# Interface edits to a minibinder against programmed cell death protein 5

The target is programmed cell death protein 5 from Chlorarachniophyceae.

Target sequence: MADAKMQQQMQAAQQQSAKIQEMKMKKEAMLKQILSPEANERLTRIGLVKPQMAEKVADMMLRLAGNGQIKSKVTEDQFKGYLEQINKEAKPKTKITFARRRFADEDDDSEDYDDM

Starting minibinder sequence: SEEIKRMLRMVAYMMQEVIRNIKRIIEMMDRVMESEDDDPAENMRRFMRLMMALDRNQQMLQALMQIQRYLLAQLAAQQ

Here is the predicted structure of the unmutated complex.
Amino acid sequence: MADAKMQQQMQAAQQQSAKIQEMKMKKEAMLKQILSPEANERLTRIGLVKPQMAEKVADMMLRLAGNGQIKSKVTEDQFKGYLEQINKEAKPKTKITFARRRFADEDDDSEDYDDM
Amino acid sequence: SEEIKRMLRMVAYMMQEVIRNIKRIIEMMDRVMESEDDDPAENMRRFMRLMMALDRNQQMLQALMQIQRYLLAQLAAQQ
């Protein structure tokens, strides 16, 4: 019946949600290796109030670590600096200014990806 | 109504493809985590790219589930 097929599909989706949660726990474990305990506690507190910002800064930390730009555990002061950087980038930027540089024929478009 | 049933079949197909993608991404992430012979920095970048793809697919699955719920409610209202 249609209900049985829908139930099977929902069960498959729930199984994937559990696996996705497992991968998120692995991501958190990697963050603990990158961040000092004080920085990690601040990230946790931010996650309670501004979960989208916490996710953005966590992703930034892991990207920097993957690029080799983090050589020692990130202190709480350094972490606050990255937070301010994300706050500045979260504001709407005047993309029209950069469009004057990019409306030429070149496909020099690097700022839409994780290297930003 | 056959139109709604046709849309439900399309949504179910799309959900199946997204679930397949999620399973494949998770398998690749597990392999990256187990591969210690490769460059650790490159493996970190691979893991993060896979995590981004996983998150996008999870968001798509949630949206499809909401659409499916809506269409099922519309079908019930017409019957």

All structures and binding outcomes described here are computed, not measured.

## Trial 1: M33E and Q62M

With M33E and Q62M applied, predicted binding is reduced. Binder Met33, in helix 1, grazes target Met30, while binder Gln62, in helix 2, has no lasting contact. The variant cannot be placed reliably on the target and is dropped. A charge beside a nonpolar methionine may be unfavorable, but the two edits are not separated.

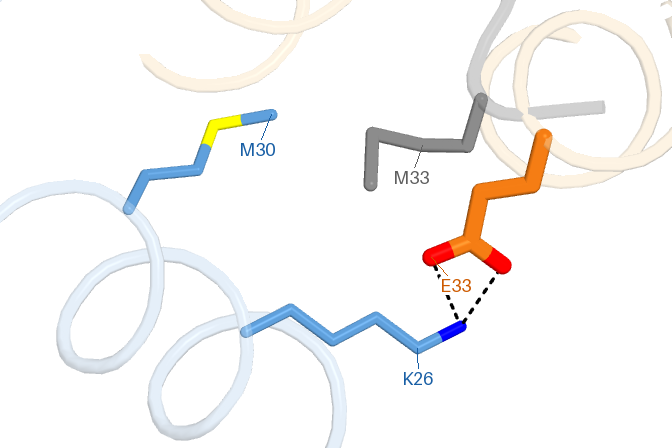
M33E near target Lys26 and Met30, with the old side chain in gray, the new one in orange and target residues in blue. Each close-up shows one of several predicted models, with close polar atoms joined by dashes; the discussion ignores those that don't recur across predictions.

## Trial 2: F47M and M65I

With F47M and M65I in helix 2, the design is expected to bind less well. Binder Phe47 rests against target Met30, whereas binder Met65 has no consistent partner. No dependable binding arrangement emerges, possibly because a flexible methionine replaces the broad ring poorly. Neither edit is kept.

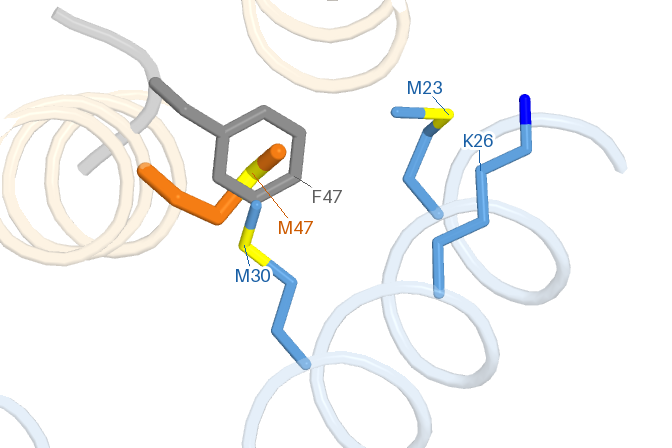
F47M with target Met23, Lys26 and Met30.

## Trial 3: K23L and M52F

With K23L and M52F, the modelled complex seems more loosely bound. Binder Lys23 in helix 1 lies against target Gln16, and binder Met52 in helix 2 makes no regular contact. Both new side chains are hydrophobic, but the variant's position is too uncertain to show what they touch. The pair is discarded.

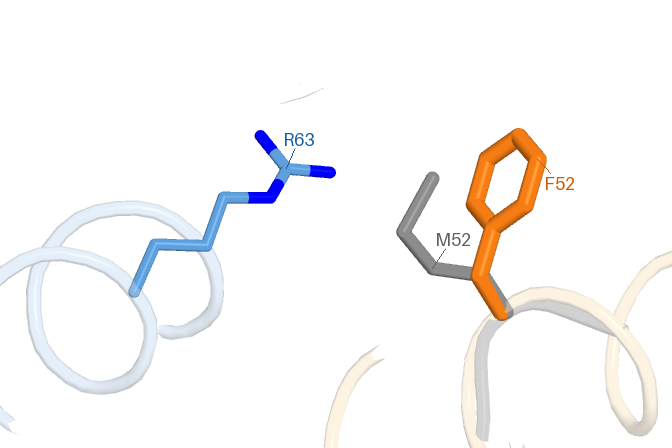
M52F near target Arg63, with the variant superimposed on the earlier design's pose.

## Trial 4: I22L, M29E and L72F

Applied together, I22L, M29E and L72F are predicted to be detrimental to binding. Binder Ile22 contacts target Gln16 and Ile20, binder Met29 meets target Met23, and binder Leu72 meets target Met6. The edits reshape two nonpolar side chains and put a charge in place of the third. Any of them could explain why no clear binding mode is found, and none is retained.

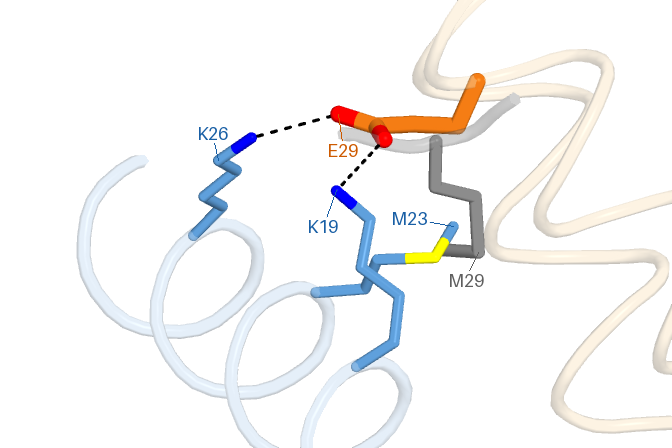
M29E with target Lys19, Met23 and Lys26.

## Trial 5: I22A and R45H

After I22A and R45H, the computed affinity is lower. Alanine removes most of the side chain that covers target Gln16 and Ile20. Histidine may be too short to reproduce the hydrogen bond from binder Arg45 to the backbone of target Gly66. Without a trustworthy model of the complex, both explanations remain tentative. The edits are set aside.

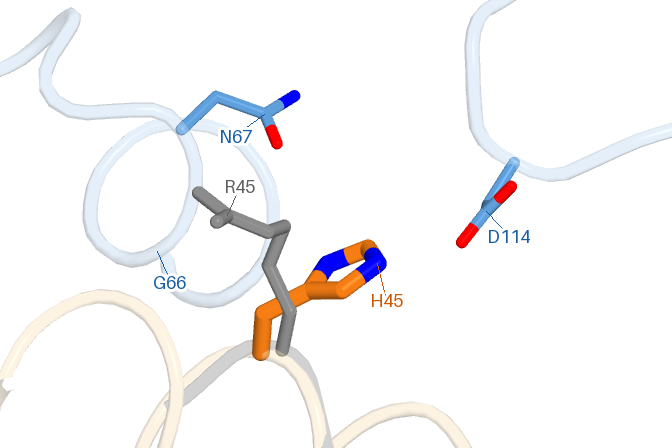
R45H near target Gly66, Asn67 and Asp114, with the variant overlaid on the earlier design's pose.

## Trial 6: F47L

Incorporating F47L is predicted to reduce affinity. The ring that lies against target Met30 is removed, and the binder's placement is uncertain. Leucine is also nonpolar, so this single edit suggests that position 47 benefits from phenylalanine's size or flat shape, consistent with trial 2. The starting sequence remains the best design so far.

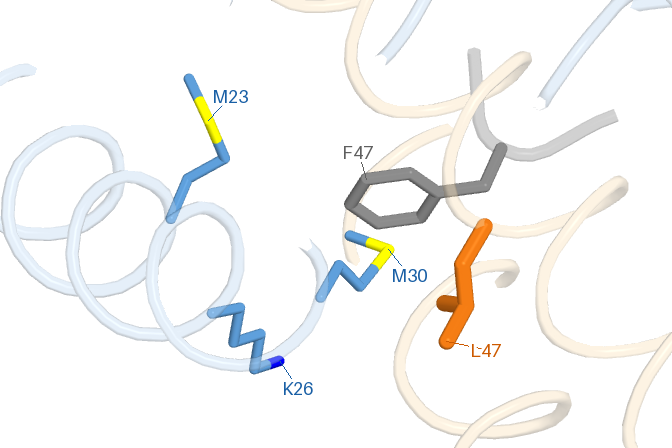
F47L with target Met23, Lys26 and Met30.

## Trial 7: Q58E

With Q58E applied, predicted binding is greatly enhanced. Binder Gln58 in helix 2 leans on target Ile20. Glutamate keeps that contact and adds a salt bridge to target Lys24, and binder Gln68 also gains contact with target Met6. The benefit probably comes from adding a complementary charge with almost no change in shape. This becomes the best design so far.

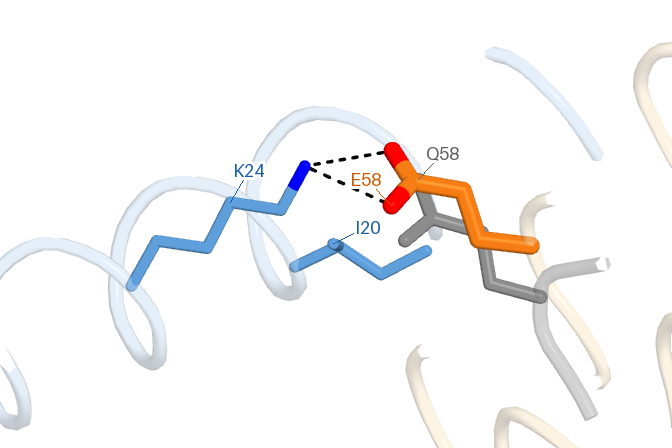
Q58E with target Ile20 and Lys24.

## Trial 8: M15L and L61E

With M15L and L61E in place, the design is expected to bind far less well. In the best design so far, binder Met15 touches target Gln9 and binder Leu61 sits against target Ala13. The variant has no well-defined position and is dropped. Burying a carboxylate against alanine is a plausible cost, although M15L may contribute.

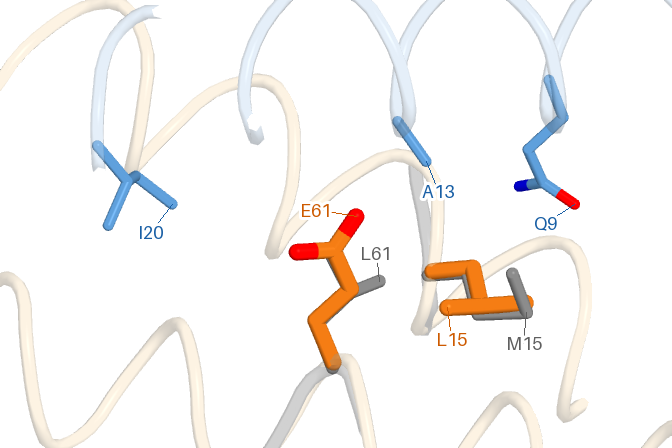
M15L and L61E near target Gln9, Ala13 and Ile20, with the variant superimposed on the earlier design's pose.

## Trial 9: M15E, R45K and D55E

With M15E, R45K and D55E, the modelled complex seems much more loosely bound. Beforehand, binder Met15 contacts target Gln9, binder Arg45 hydrogen-bonds to the backbone of target Gly66, and binder Asp55 lies near the similarly charged target Glu55. Lost packing, a weaker hydrogen bond or greater repulsion could each matter, but the new complex is too uncertain to tell. All three edits are discarded.

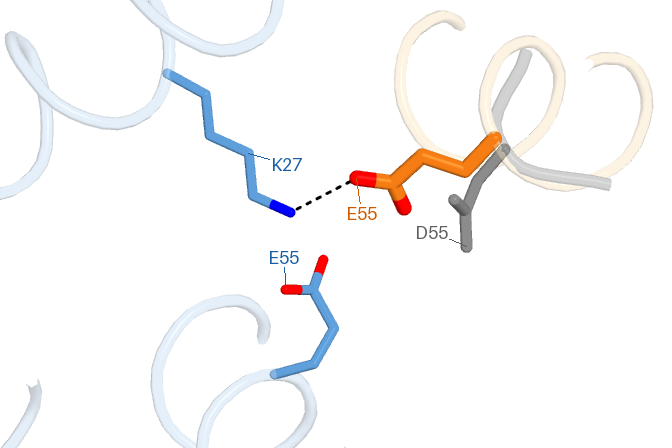
Binder edit D55E with target Lys27 and Glu55.

## Trial 10: M48L

M48L is predicted to be roughly neutral for binding. Binder Met48 in helix 2 lies against target Asp59 and Leu62. Leucine preserves both contacts and also reaches target Arg63, which suggests that either nonpolar side chain fits here. The added contact brings no clear advantage, so Met48 stays.

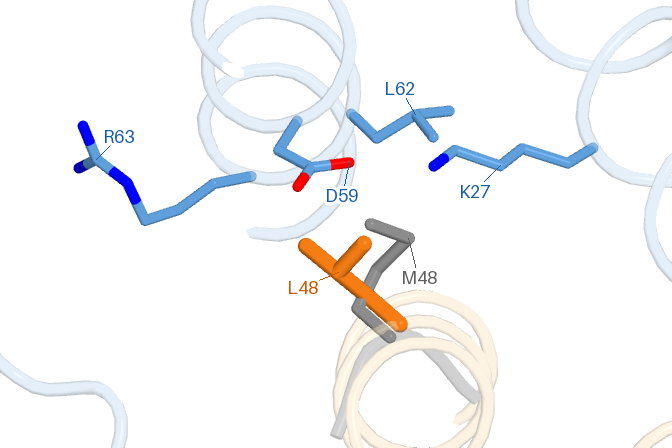
M48L with target Lys27, Asp59, Leu62 and Arg63.

## Trial 11: D30E

After D30E, the computed affinity is higher. Binder Asp30 in helix 1 only brushes target Met23 and Lys26 in the best design so far. Glu30 settles against target Met23, and binder Arg45 gains packing against target Gly66. The extra methylene plausibly improves reach while preserving charge. D30E is carried forward alongside Q58E.

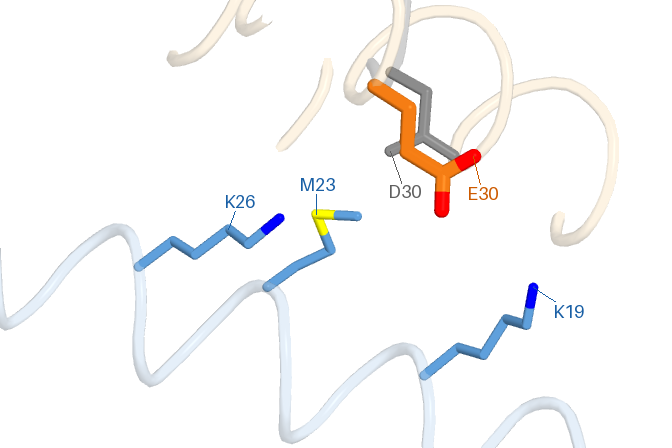
D30E with target Lys19, Met23 and Lys26.

## Trial 12: K23L

Incorporating K23L alone is predicted to reduce affinity sharply. Binder Lys23 lies along target Gln16, whereas the leucine variant cannot be positioned with confidence. This edit could therefore account for the decline in trial 3. Lysine's length or charge may matter, but its contact does not explain so large an effect. Lys23 is retained.

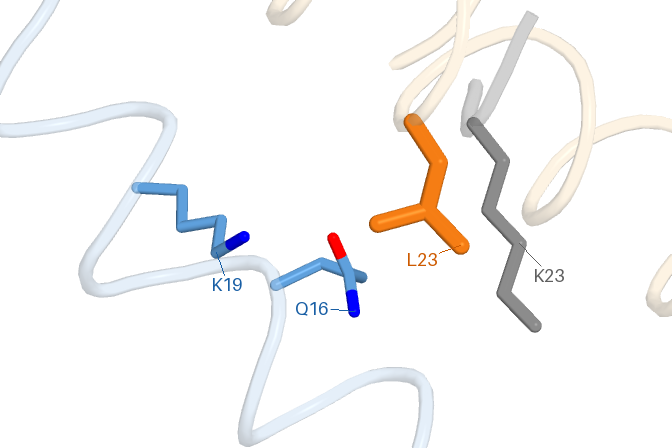
K23L with target Gln16 and Lys19.

## Trial 13: M44F

With M44F applied, predicted binding is reduced. Binder Met44, early in helix 2, fits against target Met30, Ile34, Ala65 and Gly66. Phenylalanine keeps these partners except Gly66, suggesting that a rigid ring suits this patch less well. Binder Asp55 no longer lies close to target Glu55, but any relief of repulsion appears insufficient. The edit is dropped.

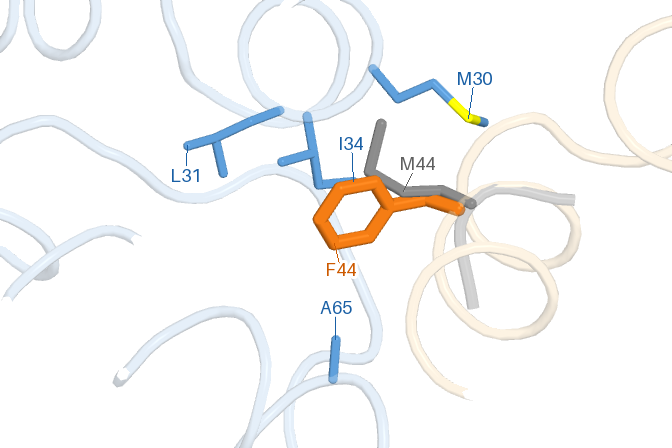
M44F with target Met30, Leu31, Ile34 and Ala65, with the old binder overlaid on the new pose.

## Trial 14: Q16N, R49D and M52D

With Q16N, R49D and M52D in place, the design is expected to bind better. Binder Gln16 only skims target Gln9, whereas Asn16 hydrogen-bonds to it. Binder Arg49 and Met52 have no stable partners, but both replacement aspartates form salt bridges with target Arg63, although binder Asp52 also approaches the like-charged target Asp59. Binder Met48 gains contacts with target Lys27 and Arg63, including a backbone hydrogen bond to the latter.

Better charge matching around target Arg63 is a plausible cause, but no edit can be credited alone. All three enter the best design so far.

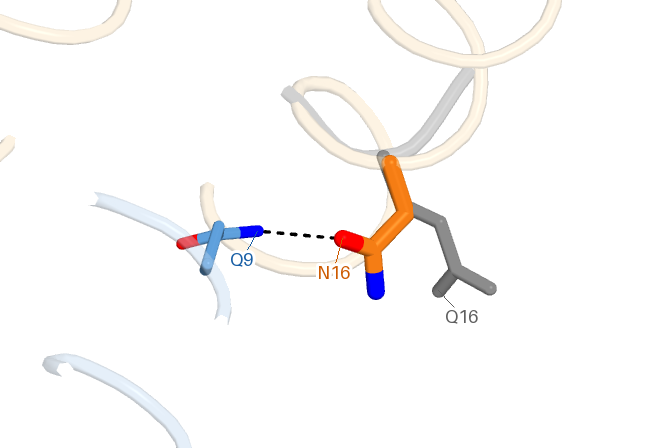
Binder edit Q16N with target Gln9.

## Trial 15: M44I and M51F

With M44I and M51F, the modelled complex seems more tightly bound. Both helix 2 residues keep their predecessors' partners: binder Ile44 meets target Met30, Leu62, Ala65 and Gly66, and binder Phe51 meets target Met23, Lys24 and Lys27. The close approach of binder Asp55 to target Glu55 disappears. Less flexible side chains may fill the same sites better, though the contacts do not establish this or separate the edits. Both are carried forward.

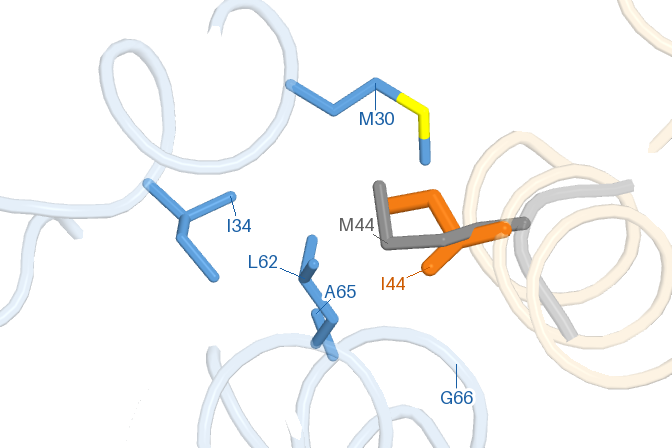
M44I with target Met30, Ile34, Leu62, Ala65 and Gly66.

## Trial 16: L54G

L54G is predicted to be detrimental to binding. Binder Leu54 covers target Ile20 and Met23, while glycine scarcely reaches Ile20. Binder Ile26 gains contact with target Ile20, and binder Glu58 trades its salt bridge to target Lys24 for packing and a hydrogen bond with target Ser17. These gains apparently fail to offset the losses, and glycine may also destabilize helix 2. Leu54 stays.

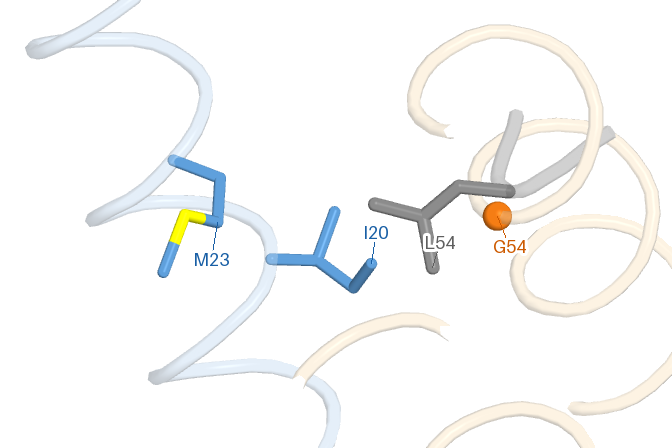
L54G with target Ile20 and Met23.

## Trial 17: M15I

After M15I, the computed affinity is about the same. Isoleucine in helix 1 rests against target Gln9, as methionine does. Binder Met65 gains contact with target Ala13 and binder Gln68 hydrogen-bonds to target Gln9, while binder Phe51 loses target Met23. The position appears to tolerate this branched nonpolar residue, but the edit is not adopted.

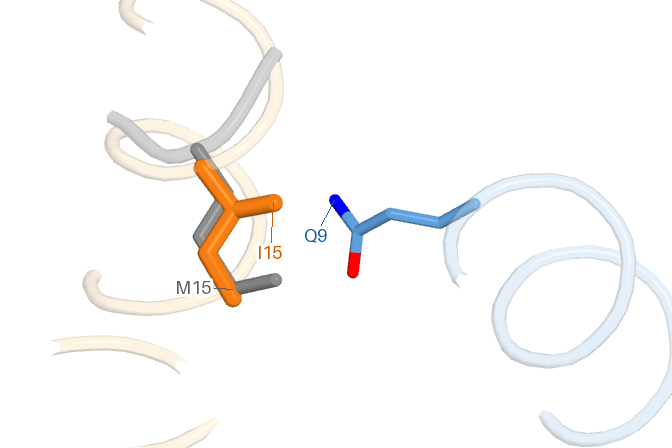
M15I with target Gln9.

## Trial 18: D49E

Incorporating D49E is predicted to leave affinity essentially unchanged. Binder Asp49 pairs with target Arg63, whereas the longer Glu49 finds no regular partner. Binder Met48 also loses its backbone hydrogen bond to target Arg63, and binder Phe51 loses target Met23. The Asp49 salt bridge thus seems dispensable, perhaps because binder Asp52 engages the same arginine. Asp49 is kept.

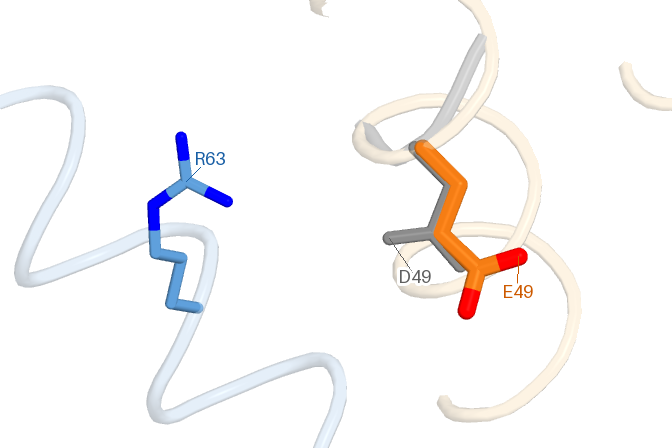
D49E with target Arg63.

## The resulting design

The best design overall comes from trial 15. It carries Q16N, D30E, M44I, R49D, M51F, M52D and Q58E, and is predicted to bind far better than the starting sequence, with a confidently modelled interface.

Final minibinder sequence: SEEIKRMLRMVAYMMNEVIRNIKRIIEMMERVMESEDDDPAENIRRFMDLFDALDRNEQMLQALMQIQRYLLAQLAAQQ

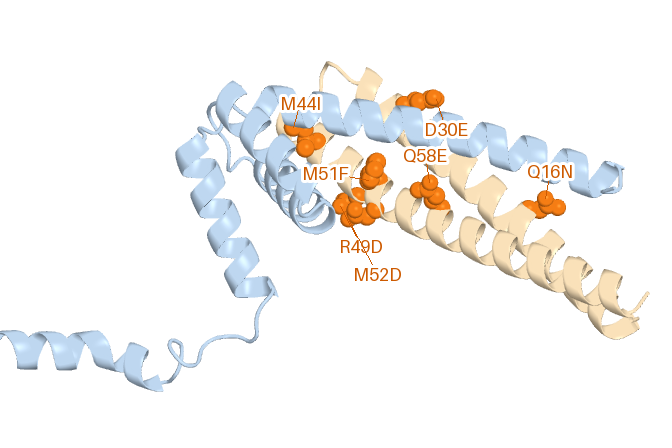
The whole final complex, with the target in pale blue, the binder in pale orange and side chains that differ from the start as orange spheres.

## What the target wants from a binder

The predictions favor a nonpolar face spread over two binder helices and laid along target Ile20, Met23 and Met30. Single edits support an aromatic ring at binder position 47 and a substantial hydrophobic side chain at 54. Binder Ile44 and Phe51 are favored as a pair, while position 48 accepts methionine or leucine and position 15 accepts methionine or isoleucine.

Around that face, the predictions favor acidic residues within reach of the target's basic ones. Binder Glu58, opposite target Lys24, has the strongest support. Binder Asp49 and Asp52 near target Arg63 are supported only as a group with Asn16, which bonds to target Gln9. At binder position 30, glutamate is preferred to aspartate, apparently for its reach toward target Met23.

The predictions disfavor leucine at binder positions 23 and 47, phenylalanine at 44 and glycine at 54. Replacing the nonpolar contact residues at 15, 29, 33 or 61 with glutamate also looks risky, although each is tested only alongside other edits. Added negative charge appears most useful where it meets a positive partner and leaves the nonpolar packing intact.